The target is an RNA polymerase sigma factor 70 region 4 type 2 domain-containing protein from Nitrospinota.

Target sequence: MNETTTVANLDELGIVPGNMEKESWLDCLAEGIDDLPVTERLIISLFYYEGLTIQEIALVLEMAEPEVSKIHYDTVLELLKR

Starting minibinder sequence: PSEEEREALKRRFRGNAAFLEKFIKEMEKSGLYSQREINANKAVVRILKAAAEDDELLDDIIEEFQ

Computed backbone of the complex, before any changes:
């Protein structure tokens, strides 16, 4: 049981109470991904988790490349305005 | 948006990405987080790095979705 030790380790890396604003905003981004509609979440996951290109995502999802590109751009914009 | 505003946002996204990269290493070392949680944070790092290099996206964020 070293949960308090974990917090101390984060302090050494600059992930401390003084940096909680960054941590809170970053948590909101991760949660925002989970809240995305199915198609948007798939595109974000394939692009950023699996490292697929827009062209590969279009093939996998059987969508047009311009459609995937637009959804990707709009979704990232929406996530980052949080 | 001004050049100063865009450069500031780039620095913020790069700084947040670097911060999160260090946190992810601690997440992996701790063994307290699922692979799904770790992957979500890795995705955020990639999003921030990509956004920092996309001037059109940066401008849209500053103008339309602040």
């Amino acid at each position: 049981m070293n949960e308090t030790t974990t917090v101390a380790n984060l302090d050494e890396l600059g992930i401390v109470p003084g940096n909680m604003e960054k941590e809170s905003w970053l948590d909101c981004l991760a949660e925002g991904i989970d809240d995305l509609p199915v198609t948007e979440r798939l595109i974000i996951s394939l692009f950023y988790y699996e490292g697929l290109t827009i062209q590969e995502i279009a093939l996998v999802l059987e969508m047009a490349e311009p459609e995937v590109s637009k959804i990707h751009y709009d979704t990232v914009l929406e996530l980052l305005k949080r | 948006p001004s050049e100063e505003e865009r450069e500031a946002l780039k620095r913020r996204f790069r700084g947040n990405a670097a911060f999160l990269e260090k946190f992810i290493k601690e997440m992996e070392k701790s063994g307290l987080y699922s692979q799904r949680e770790i992957n979500a944070n890795k995705a955020v790092v990639r999003i921030l790095k990509a956004a920092a290099e996309d001037d059109e996206l940066l401008d849209d964020i500053i103008e339309e979705f602040q």

All structures and binding effects described here are computed predictions, and none has been measured.

Q: In the first trial, the template is the starting design, whose Leu20 in helix 1 rests against the target's Leu26. What does L20Y do?

A: The variant scores far below the template. The model cannot place it reliably on the target, so there are no new contacts to inspect. Tyrosine may be too bulky or too polar for a spot that suits leucine.

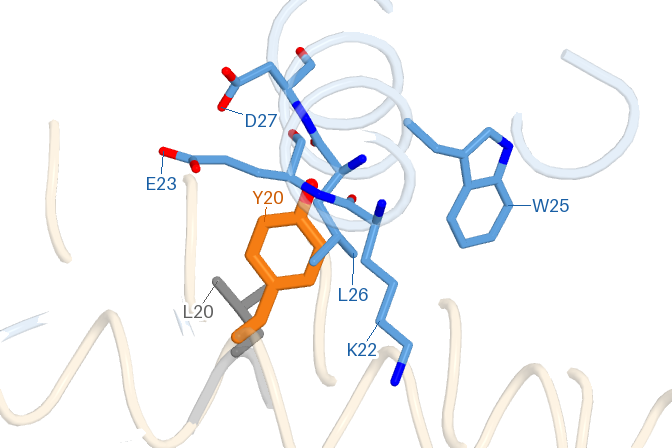
L20Y overlaid on the template's pose near target Trp25 and Leu26, with the old side chain gray, the new one orange and target residues blue. Dashes in these pictures mark polar contacts in a single prediction; only those that persist from model to model count as bonds in the text.

Q: The binder's Asn16 touches target Trp25, its Lys22 has no steady partner, and its Asp60 hydrogen-bonds to target Tyr73 and touches Leu77. How does N16R/K22A/D60N fare?

A: It is much less likely to bind, by the model, and no dependable pose emerges. Positions 16 and 60 are the likelier causes because they contact the target, but the substitutions cannot be judged separately.

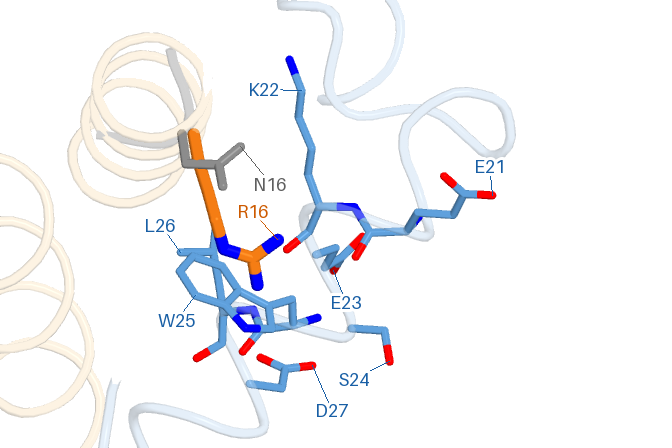
N16R overlaid on the template's pose near target Lys22, Trp25 and Leu26.

Q: What if D60Y alone replaces that helix 3 aspartate beside target Tyr73 and Leu77?

A: The substitution is predicted to be strongly deleterious, and the binder's placement becomes uncertain. A long aromatic side chain probably cannot reproduce the short carboxylate's hydrogen bond to target Tyr73.

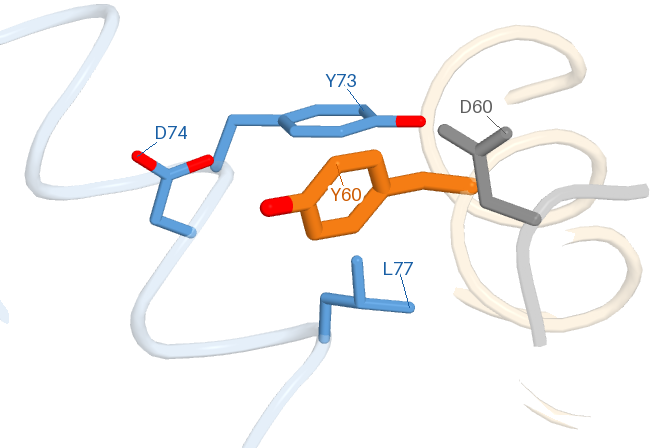
D60Y overlaid on the template's pose beside target Tyr73, Asp74 and Leu77.

Q: Binder Ala40 only grazes target Ala30 and Tyr49. Binder Glu56 lies against target Tyr73, with a backbone hydrogen bond to it, and binder Ile61 meets target Leu77 and Leu80. What follows from A40K/E56K/I61V?

A: The modelled interaction gets much stronger, and this variant becomes the template. Lys40 lies along target Ala30 and Asp34 and forms a salt bridge with the latter. Lys56 hydrogen-bonds to target Tyr73, and Val61 keeps both leucine contacts. Elsewhere, binder Phe19 and Phe23 reach target Met20, while binder Ile47 loses target Leu80. The new charge pair is a plausible source of the gain, though this trial does not isolate it.

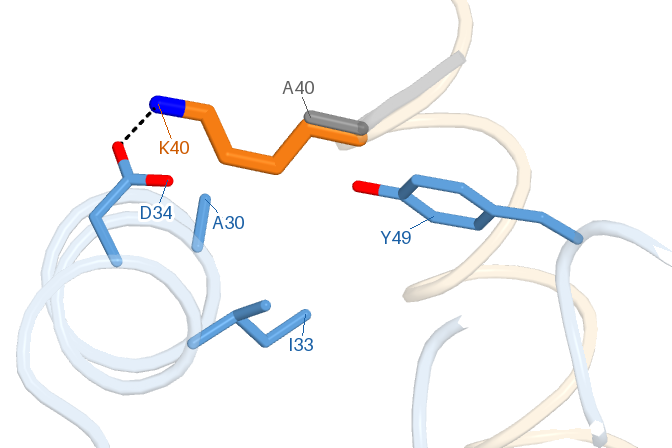
A40K with target Ala30, Ile33, Asp34 and Tyr49.

Q: The binder's Phe19 now sits against target Met20 and Lys22. What is the effect of F19E?

A: It is predicted to impair binding. Glu19 finds no lasting partner, and the binder shifts on the target. The ring's nonpolar surface seems to offer something that a carboxylate cannot replace.

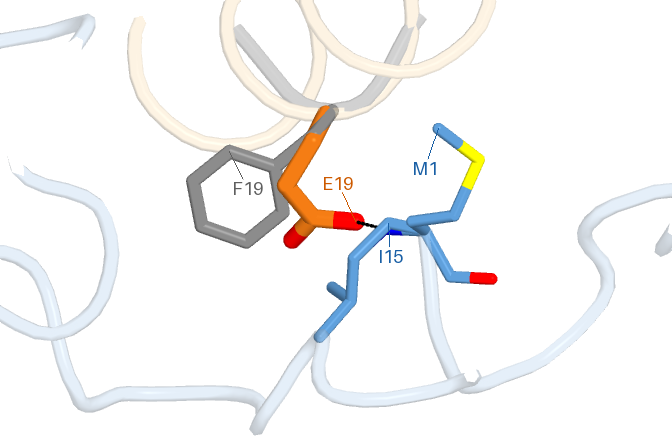
F19E, with the old binder overlaid on the new pose and target Met1 and Ile15 drawn.

Q: F19D/S30T/L57I changes the same phenylalanine, along with binder Ser30, which has no steady target contact, and binder Leu57. That leucine touches target Tyr73, Leu77 and Leu80 and has a backbone hydrogen bond to Tyr73. How does the variant compare?

A: It scores far below the template and has no reliable pose. Another acidic residue at position 19 is a reasonable suspect, but isoleucine's different branching at 57 could also contribute.

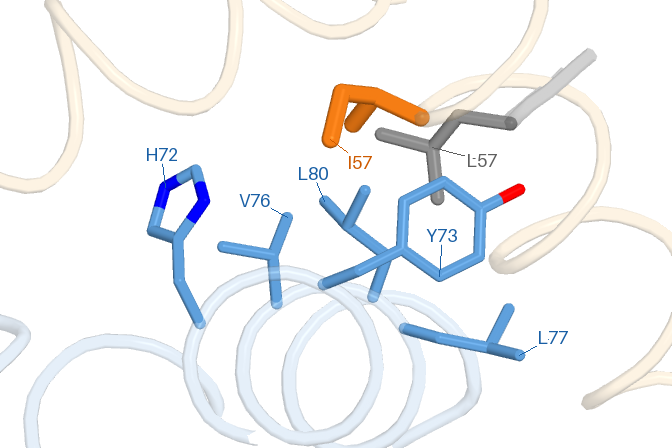
L57I overlaid on the template's pose among target Tyr73, Val76, Leu77 and Leu80.

Q: Asn41, in the binder's helix 2, hydrogen-bonds to target Lys22. What happens with N41F?

A: The modelled interaction gets much weaker. Phe41 reaches target Leu26 and Ala30, but the binder moves, and its Phe19 and Phe23 leave target Met20. The new nonpolar contacts apparently do not make up for losing a small polar side chain.

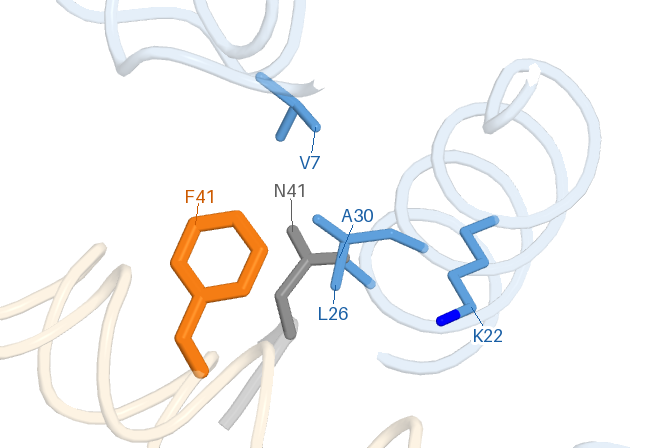
N41F with target Val7, Lys22, Leu26 and Ala30.

Q: Binder Glu64 lies against target Lys81 and forms a salt bridge with it. How does the model respond to E64Q?

A: It predicts a large impairment of binding. Gln64 touches target Leu77 instead, the pose changes, and binder Phe19 and Phe23 again lose target Met20. Glutamine is nearly the same size as glutamate, which points to the negative charge as the useful feature.

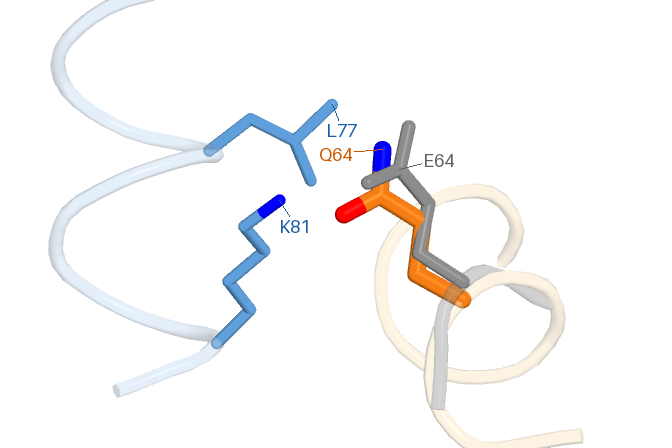
E64Q, with the old binder overlaid on the new pose beside target Leu77 and Lys81.

Q: N41I puts a branched aliphatic side chain where the binder's asparagine bonds to target Lys22. What is the result?

A: By the model, this variant is far less likely to bind, and its position on the target is unresolved. Neither isoleucine nor phenylalanine can make a side-chain hydrogen bond, so polarity may be what this template needs at 41.

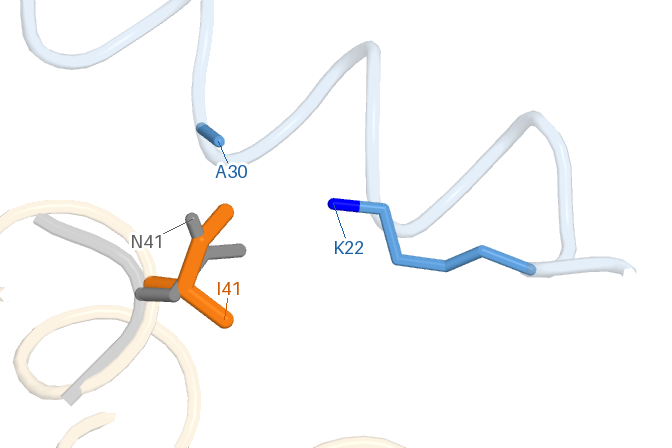
N41I overlaid on the template's pose near target Lys22 and Ala30.

Q: Binder Leu57 nestles among target Tyr73, Leu77 and Leu80. Where does L57Y rank?

A: It scores far below the template, with no trustworthy pose. A likely reading is that the rigid ring and its hydroxyl fit poorly into this nonpolar patch.

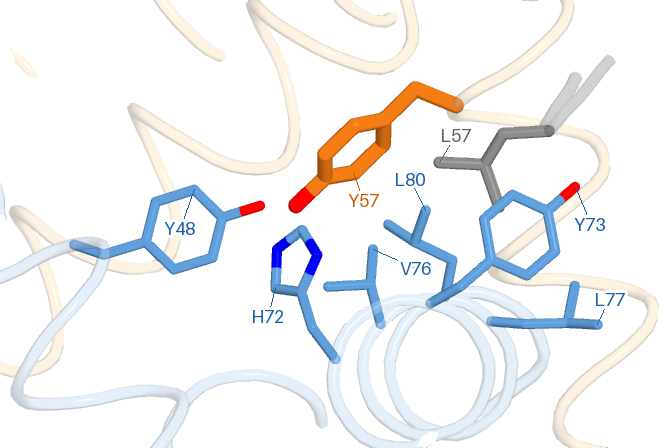
L57Y overlaid on the template's pose among target Tyr48, Tyr73, Val76, Leu77 and Leu80.

Q: Phe23, in the binder's helix 1, contacts target Met20 and Lys22. What does F23K bring?

A: It is predicted to improve binding and is carried into the template. Lys23 forms salt bridges with target Glu23 and Asp27, although binder Phe19 gives up target Met20. Pairing with this acidic patch appears to be worth more than the lost packing.

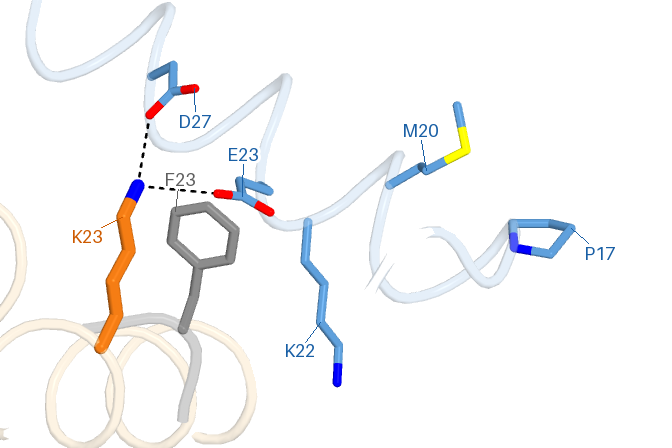
F23K with target Met20, Lys22, Glu23 and Asp27.

Q: The binder's Asn16, Ile47 and Phe65 touch target Trp25, Tyr48 and Lys81, respectively. What comes of making each smaller with N16A/I47V/F65L?

A: The combination is predicted to be highly deleterious, and the model settles on no clear pose. Trimming contacts on all three helices may remove too much packing, but no single substitution can be blamed.

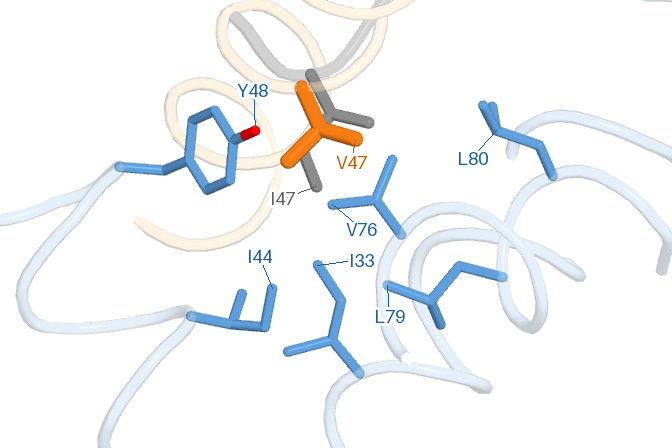
I47V overlaid on the template's pose near target Ile44, Tyr48, Leu79 and Leu80.

Q: Ala43, in the binder's helix 2, rests against target Tyr49. How does A43I turn out?

A: The modelled interaction gets stronger, and the template takes on Ile43. The new side chain keeps target Tyr49 and also reaches target Ile33, which binder Lys40 now touches too. Isoleucine probably fills nonpolar space that alanine leaves open.

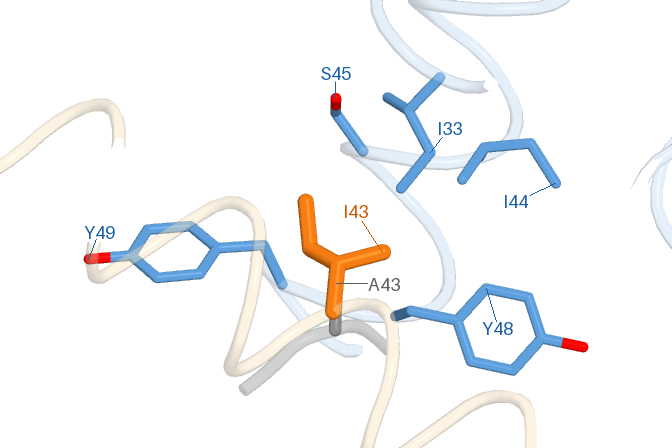
A43I with target Ile33, Ser45, Tyr48 and Tyr49.

Q: In this template, binder Leu57 contacts target Tyr73, Val76, Leu77 and Leu80. What does the model make of L57K?

A: The variant scores below the template. Lys57 keeps most of those neighbours but loses target Leu77, and the backbone hydrogen bonds from binder positions 56 and 57 to target Tyr73 disappear. Lysine's hydrocarbon stem seems to imitate leucine only partly, and its charge is probably ill suited to the patch.

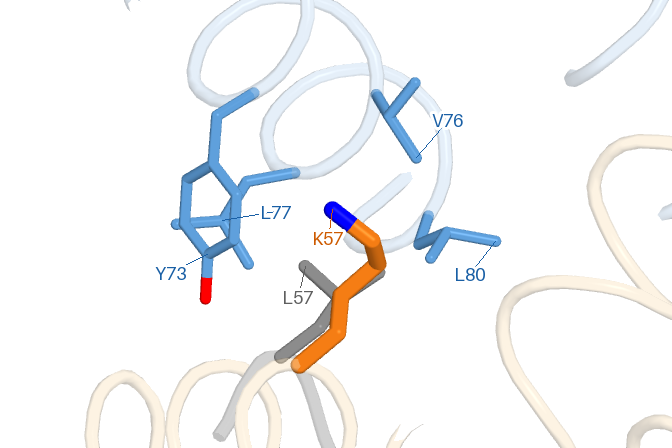
L57K with target Tyr73, Val76, Leu77 and Leu80.

Q: Binder Ala50 just brushes target Tyr48, binder Asp60 bonds to target Tyr73 and touches Leu77, and binder Val61 meets target Leu80. What is expected of A50L/D60Y/V61M?

A: Binding is predicted to be greatly impaired. Leu50 reaches target Phe47 and Tyr48, Met61 touches target Leu77 and Leu80, and Tyr60 keeps only Leu77. Gone are the hydrogen bond from position 60 and the backbone bonds linking binder Arg46 to target Tyr49 and binder Lys56 to target Tyr73. The added bulk may cost more in polar contacts than it returns in packing, and D60Y is suspect from its earlier trial alone.

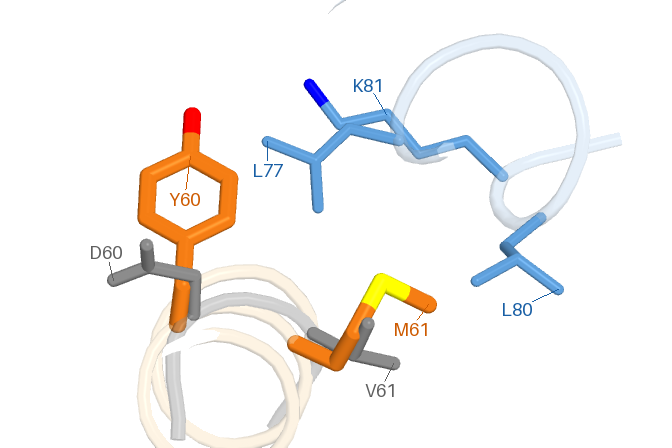
V61M and D60Y, with the old binder overlaid on the new pose beside target Leu77, Leu80 and Lys81.

Q: The binder's Arg12 skims target Trp25, its Arg36 forms a salt bridge with target Asp34, and its Asn39 both touches and hydrogen-bonds to target Tyr49. How does R12E/R36H/N39F compare?

A: It is predicted to be neutral, so the template is unchanged. Glu12 has no steady contact, His36 hydrogen-bonds to target Asp34, and Phe39 lies against target Tyr49. Binder Lys40 gains a salt bridge with target Glu31 but leaves Ile33, and binder Phe65 leaves target Lys81. The gains and losses may roughly cancel.

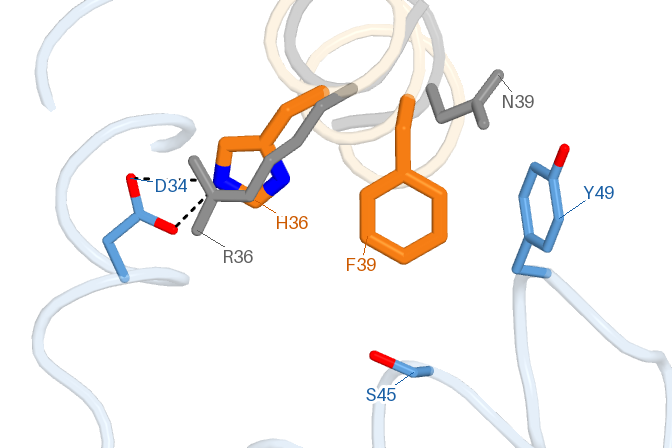
N39F and R36H with target Asp34, Ser45 and Tyr49.

Q: Binder Arg46 leans on target Tyr48 and hydrogen-bonds to the backbone of both Tyr48 and Tyr49. What does R46N do?

A: It scores about level with the template and is not adopted. Asn46 retains the packing and the backbone bond at target Tyr48, while binder Ile43 picks up target Ser45. A shorter polar side chain seems able to do much of arginine's job.

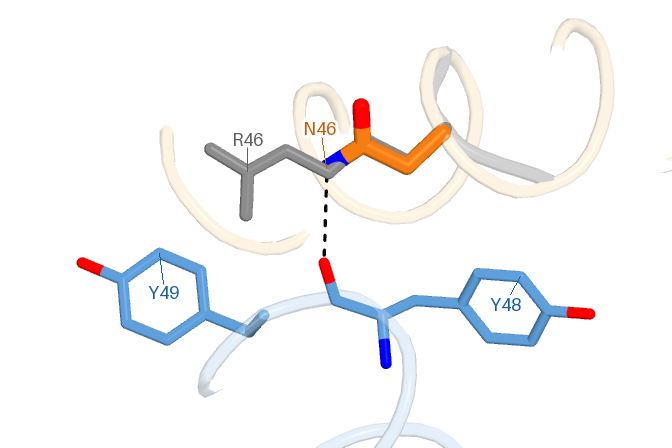
R46N with target Tyr48 and Tyr49.

Q: Binder Lys56 engages target Tyr73 through backbone and side-chain hydrogen bonding. What happens when K56E restores the starting residue?

A: The modelled interaction stays about the same, and the template keeps Lys56. Glu56 preserves the backbone bond and lies against target Tyr73, so charge seems to matter little here. This suggests that the gain from A40K/E56K/I61V owes more to the other substitutions, although the surrounding sequence now differs.

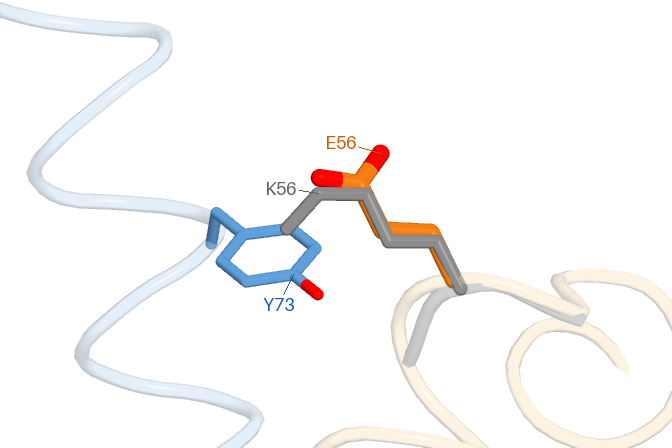
K56E with target Tyr73.

Q: Binder Asn39 bonds to target Tyr49, binder Asp60 bonds to target Tyr73, and binder Phe65 rests on target Lys81. How does N39L/D60Y/F65E fare?

A: The model finds it less likely to bind. Leu39 touches target Tyr49 and Tyr60 touches target Tyr73 and Leu77, but neither keeps its hydrogen bond, and Glu65 has no steady partner. Binder Lys56 also loses its backbone bond to Tyr73. The result fits a preference for aspartate at 60, though the other substitutions may share the cost.

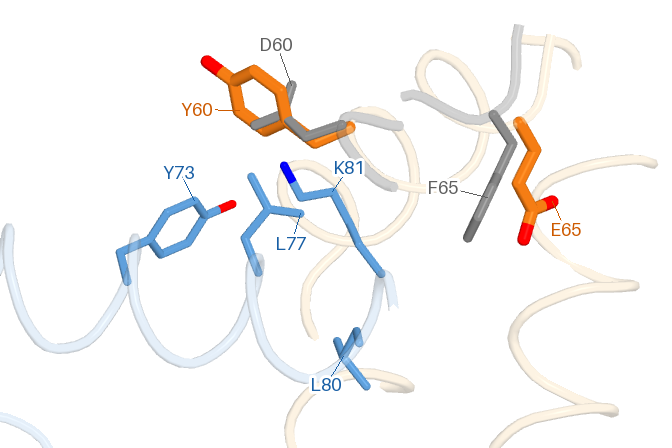
D60Y and F65E with target Tyr73, Leu77, Leu80 and Lys81.

The best design overall carries F23K/A40K/A43I/E56K/I61V. It scores far above the starting design, and its interface is predicted with confidence.

Final sequence: PSEEEREALKRRFRGNAAFLEKKIKEMEKSGLYSQREINKNKIVVRILKAAAEDDKLLDDVIEEFQ

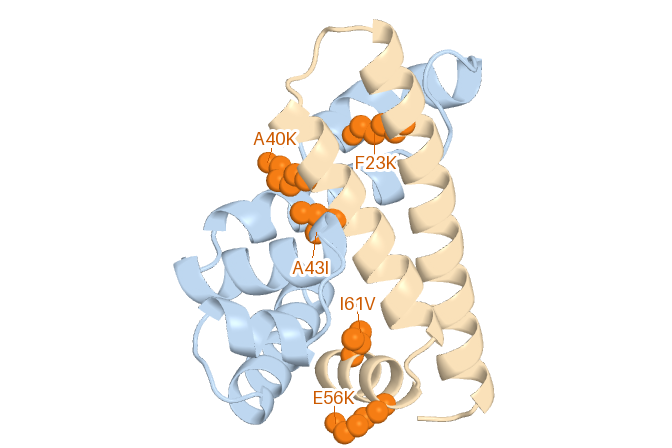
The whole final complex, with the target pale blue, the binder pale orange and the side chains that differ from the start as orange spheres.

For this target, the predictions favor a closely fitted nonpolar centre bordered by complementary charges. On helix 1, binder Phe13, Asn16, Phe19 and Leu20 cover the area around target Trp25 and Leu26. On helix 2, binder Ile43 spans target Ile33 and Tyr49 and is preferred to alanine, while binder Val44, Ile47 and Leu48 extend the packing. On helix 3, leucine at 57 suits the patch formed by target Tyr73, Val76, Leu77 and Leu80.

Around that centre, the predictions favor lysine at binder position 23 facing target Glu23 and Asp27, aspartate at 60 bonding to target Tyr73, and glutamate at 64 facing target Lys81. Binder Lys40 pairs with target Asp34, though its benefit is seen only in combination. Binder positions 46 and 56 accept the polar alternatives tried, and 12, 36 and 39 tolerate a joint change.

The model disfavors tyrosine at binder positions 20, 57 and 60, an acidic residue at 19, lysine at 57, phenylalanine or isoleucine at 41, and loss of the charge at 64. Extra nonpolar bulk is predicted to help where it adds packing and leaves the existing hydrogen bonds and salt bridges in place.